User: A tryptophan sits on a helix at this site on the target, an ABC transporter ATP-binding protein. How does a nanobody engage it?

Target: MTAPAVRLDAVTKVYGSGENRVTALQEVGVDLATGTFTAVMGPSGSGKSTFLHCAAGLDRPTSGSVRLGDTELSSLSDNELTVVRRDRIGFVFQAYNLLSSLTVEDNVSLPLRLAGREIDRDWIARVAGSVGLGEHLRRRPAQLSGGQQQRVAIARALVTQPDAVFADEPTGALDTRTGRQVLELLRRIVDDSGQTVIMVTHDPVAASFADRVLFLADGRLTGVMEAPTAELVADRMTKLGAW

Starting nanobody: QVQLVESGGGLVQAGGSLRLSCAVSGRTSSITEAGWFRQAPGKEREFVATIGWRIALPLYADSVKGRFTISRDTAKNMVFLQMNSLKIEDTALYYCAVRVRSSGSSGYPPGSPYYWGQGTQVTVSS

Model: The binder's CDR2 rests I55 and L57 against that tryptophan, W123, while binder R54 and R101 form salt bridges with target D163. Numbering is sequential along each chain, not an antibody scheme. All structures and binding effects here are predicted, and none is an experimental result.

User: Each round is compared with the parent, the best design so far. What do G52Y, S106E and P110T do?

Model: They rank far lower, with no reliable pose. Binder G52 lies just beside target W123 and Q161, where tyrosine may not fit. In CDR3, S106 grazes target R86 and P110 packs against target E118, so blame cannot be assigned.

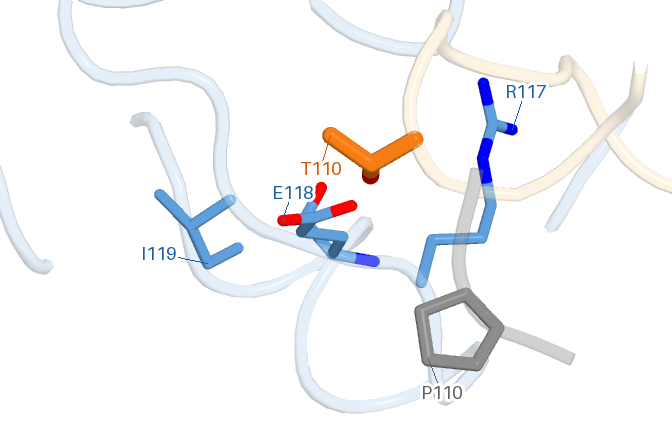
P110T, overlaid on the parent's pose near target R117, E118 and I119, with the old side chain gray, the new orange and the target blue. Here and below, any dashes link polar atoms that lie close in one sampled model; a bond that most other predictions lack is treated as absent in the text.

User: What about S29D, I55F and G104K?

Model: These are predicted to be strongly deleterious, and the pose becomes uncertain. Binder I55 nestles among target W123, L158 and Q161, which a rigid ring might crowd. The other swaps add charges where there was little or no contact, and could also matter.

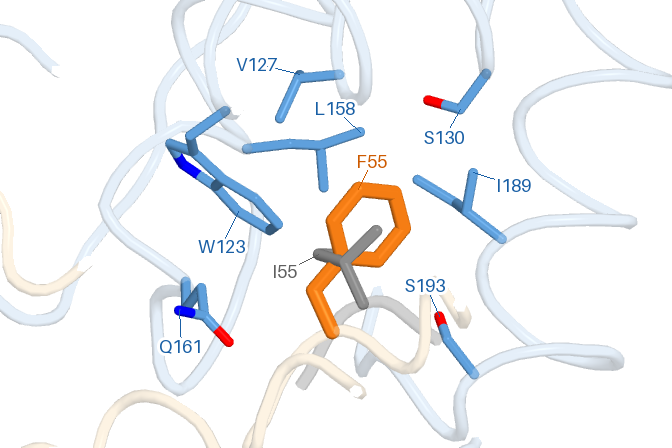
I55F among target W123, V127, L158 and Q161.

User: And I55T, S105E and P110F?

Model: The variant falls far down the ranking, without a dependable pose. Threonine offers less hydrophobic surface at binder 55. Binder S105 lies near target D87, which could repel glutamate, and phenylalanine adds bulk where P110 met target E118.

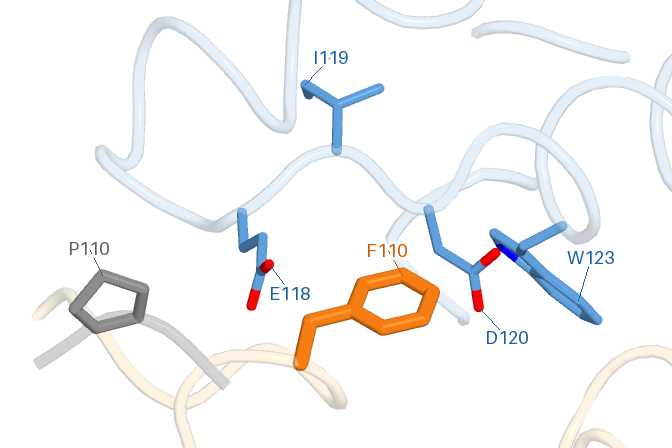
P110F, overlaid on the parent's pose near target E118, I119, D120 and W123.

User: How do G52P and R101S fare?

Model: The pair is predicted to be very harmful, and no pose is trustworthy. Serine cannot reproduce binder R101's salt bridge to target D163, while proline may distort CDR2 beside target W123. Neither is tested alone.

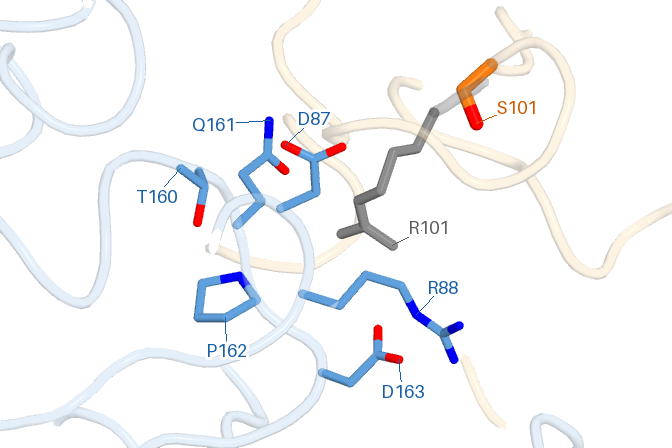
R101S near target R88, Q161 and D163.

User: What happens with R101Y and P109G?

Model: They rank higher and become the parent. The pose shifts: binder 101 gives up target D163 and Q161, escapes the like charge of target R88, and lays its ring against target R117. Binder G109 makes a backbone hydrogen bond with target I119, where proline had no steady contact, perhaps because the loop is freer.

Binder E33 and T50 now bond to target R126, although E33 also nears the acidic target D120, and binder P110 loses its packing.

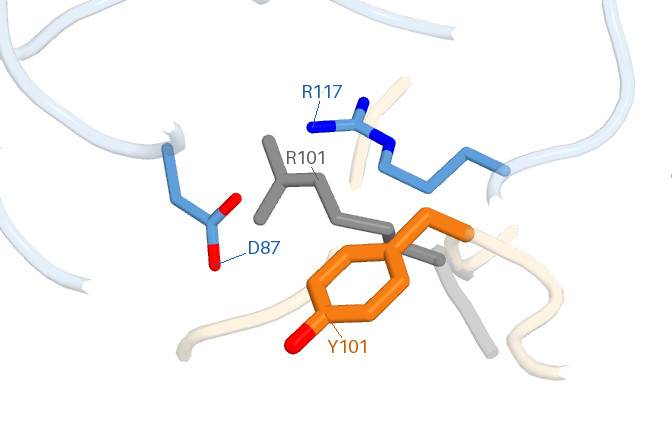
R101Y near target D87 and R117, with the old binder overlaid on the new pose.

User: What comes of S105T, G109A and P110I?

Model: This combination ranks lower. The parent's S105 and G109 pair their backbones with the target loop from G116 to I119, and those bonds vanish, as does the salt bridge from binder R99 to target D120. Binder I110 finds no steady partner. Bulkier side chains may hinder the close approach that backbone pairing needs.

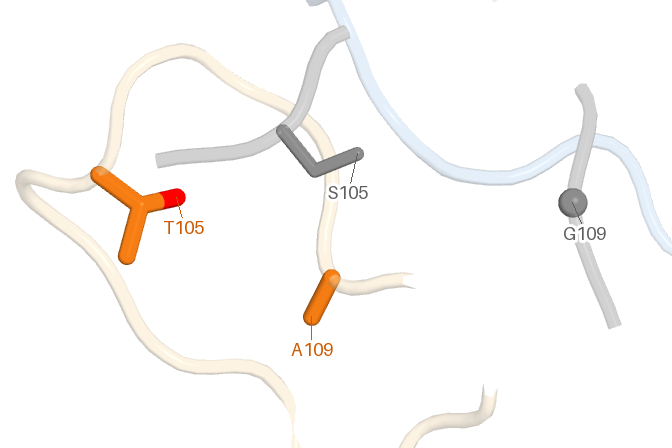
G109A and S105T, with the old binder overlaid on the new pose and no target residue close enough to draw.

User: How about I55L, V100Q and G104S?

Model: They are predicted to be beneficial and carry forward. Binder L55 keeps target W123, L158 and Q161, and packs against S193 instead of Q195. Leucine stays hydrophobic but branches farther from the backbone, which may suit this hollow.

Binder Q100 has no steady contact, S104 retains glycine's bond to target G116, and binder S105 loses its backbone bonds. The contacts therefore only partly explain the gain.

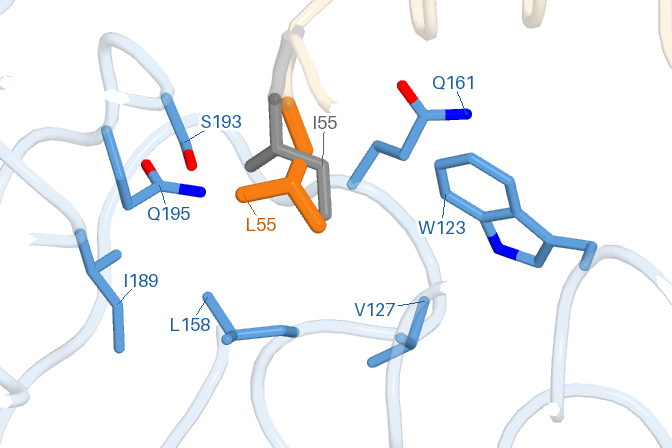
I55L among target W123, L158, Q161, S193 and Q195.

User: What do E33I and G111P change?

Model: The pair is predicted to be helpful, making this the new parent. In CDR1, E33 had a salt bridge with target R126 but sat near target D120. Isoleucine drops both and packs on target W123, plausibly trading mixed electrostatics for hydrophobic contact.

Binder P111 loses glycine's hydrogen bond to target E118, but binder S105 and S112 now bond to that residue. Binder S104 and G109 release the target loop. The credit cannot be divided between the swaps.

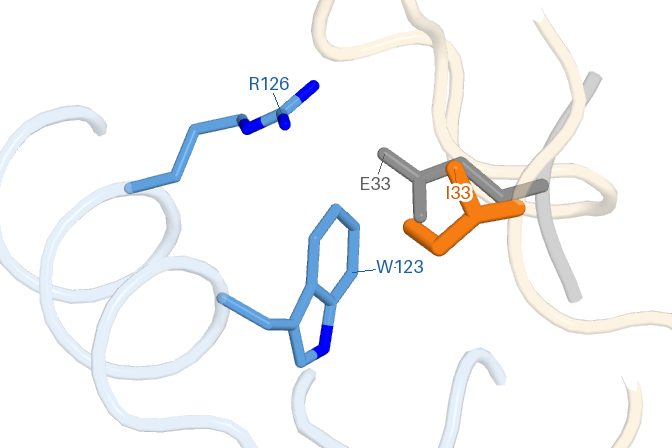
E33I beside target W123 and R126.

User: And I51M with S106D?

Model: Together they rank lower. Binder 51 only brushes target R126 either way. Binder S106 rested against target G116, and aspartate loses that contact, possibly because target E118 nearby disfavors another acid. Binder S105 also lets go of E118, and binder A56 of target S193, which bonds to binder L55 instead.

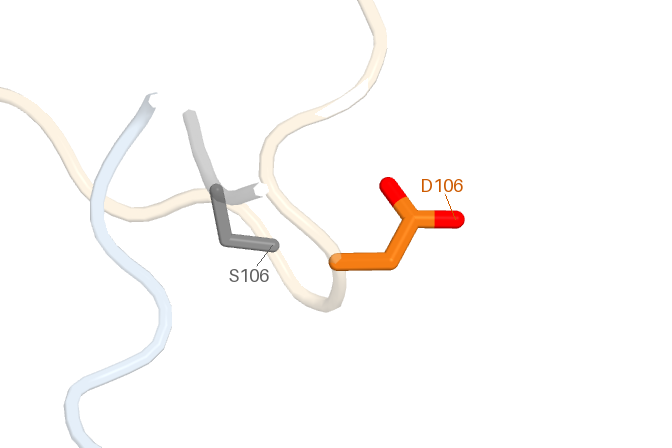
S106D, with the old binder overlaid on the new pose and no target residue close enough to draw.

User: Where do I33F, A56T and L57D land?

Model: They rank far lower, with no credible pose. Binder L57 fits among target W123, R126, V127 and S130, and burying a charge there is probably costly, even beside an arginine. The other swaps enlarge residues touching target W123 and S193, so they may contribute.

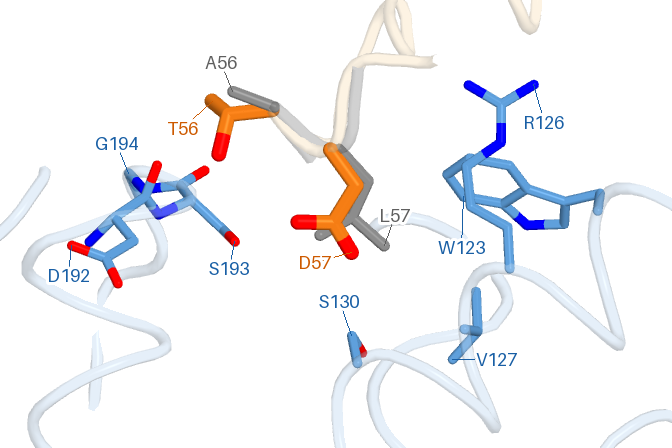
L57D and A56T, overlaid on the parent's pose near target W123, R126, V127 and S193.

User: What about Y101R and G107N?

Model: These are predicted to be deleterious. Arginine at binder 101 still packs against target R117, but brings positive charges together. Binder N107 touches target R113 and I119, yet loses glycine's backbone bonds to R117 and I119. Binder Y108 also leaves target I119 and R121, suggesting that CDR3 sits less snugly.

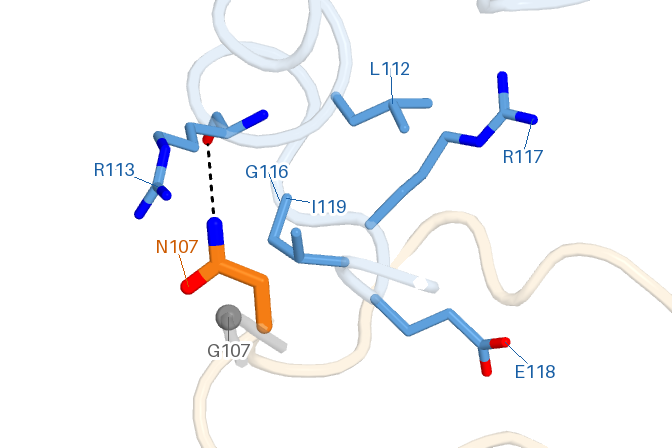
G107N near target R113, R117 and I119.

User: How do R54S and Y101I compare?

Model: The prediction is that they are very harmful. Binder S54 keeps the backbone bond to target Q161, but loses arginine's packing there and its salt bridge to target D163. Binder I101 still touches target R117, which points toward the lost arginine as the likelier cause.

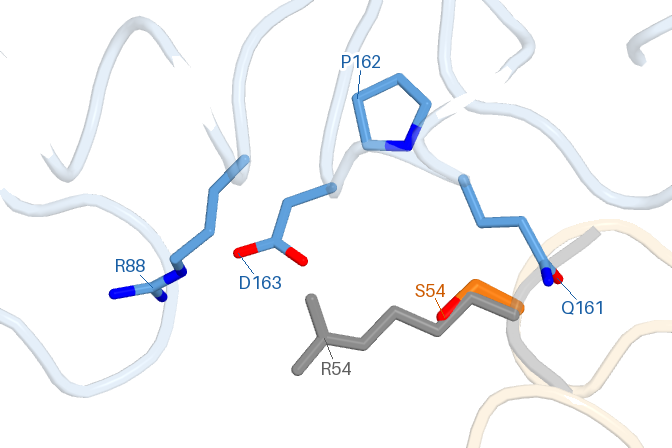
R54S near target R88, Q161 and D163.

User: And R54S with P111K?

Model: This also ranks far lower, now without a reliable pose. Binder P111 only skims target E118, though lysine could alter the loop's shape. Two large drops sharing R54S suggest that its salt bridge matters, without isolating it.

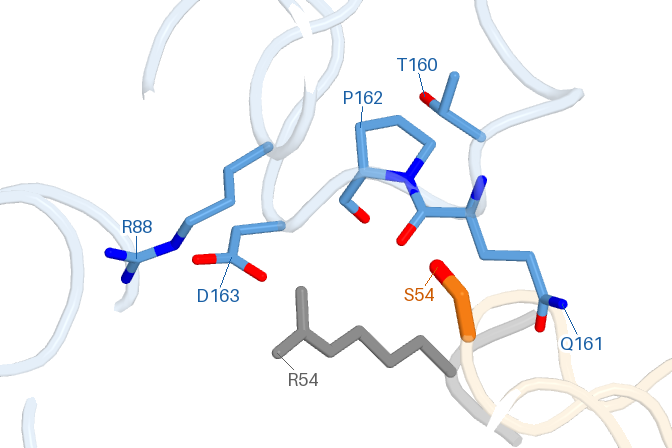
R54S, overlaid on the parent's pose near target Q161, P162 and D163.

User: What is the effect of A56I and L59K?

Model: They are predicted to be harmful. Binder I56 keeps alanine's contacts with target S193, while binder K59 stays against target R126 and adds a salt bridge to target D122. Those contacts do not explain the drop. Weaker CDR3 pairing might, as binder S105 and G107 lose bonds to target E118 and I119.

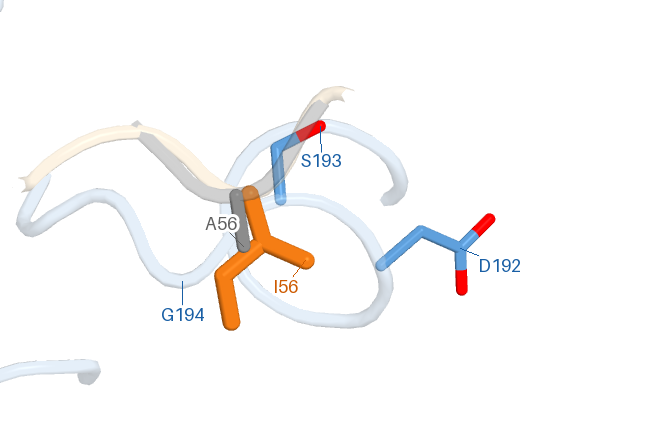
A56I beside target D192, S193 and G194.

User: Which design comes out best, and what does this target want?

Model: The best carries E33I, I55L, V100Q, R101Y, G104S, P109G and G111P. It ranks far higher than the start, with a confidently predicted interface.

Final nanobody: QVQLVESGGGLVQAGGSLRLSCAVSGRTSSITIAGWFRQAPGKEREFVATIGWRLALPLYADSVKGRFTISRDTAKNMVFLQMNSLKIEDTALYYCAVRQYSSSSSGYGPPSPYYWGQGTQVTVSS

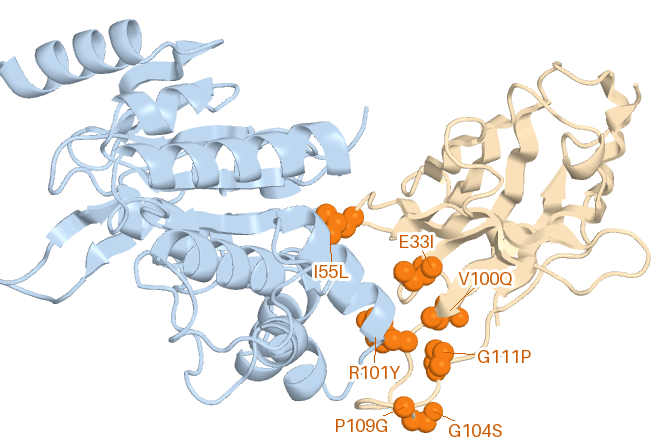
The final complex, with the target pale blue, the binder pale orange and the changed side chains as orange spheres.

The predictions favor aliphatic side chains around target W123: isoleucine at binder 33 and leucines at 55 and 57. Alongside them, binder R54 pairs with target D163, the CDR1 and CDR2 backbones bond to target Q161, and a small A56 meets target S193.

In CDR3, they favor tyrosine at 101 against target R117, R99 opposite target D120, and small residues at 105 to 107 that let the backbone follow the target loop from G116 to I119. Binder Y108 and S112 add packing or hydrogen bonds.

Since swaps always come in groups, the cautions are inferences: avoid losing binder R54, placing charge at 57, putting aromatic rings at 33 or 55, returning arginine to 101, or adding bulk or acids at 105 to 107.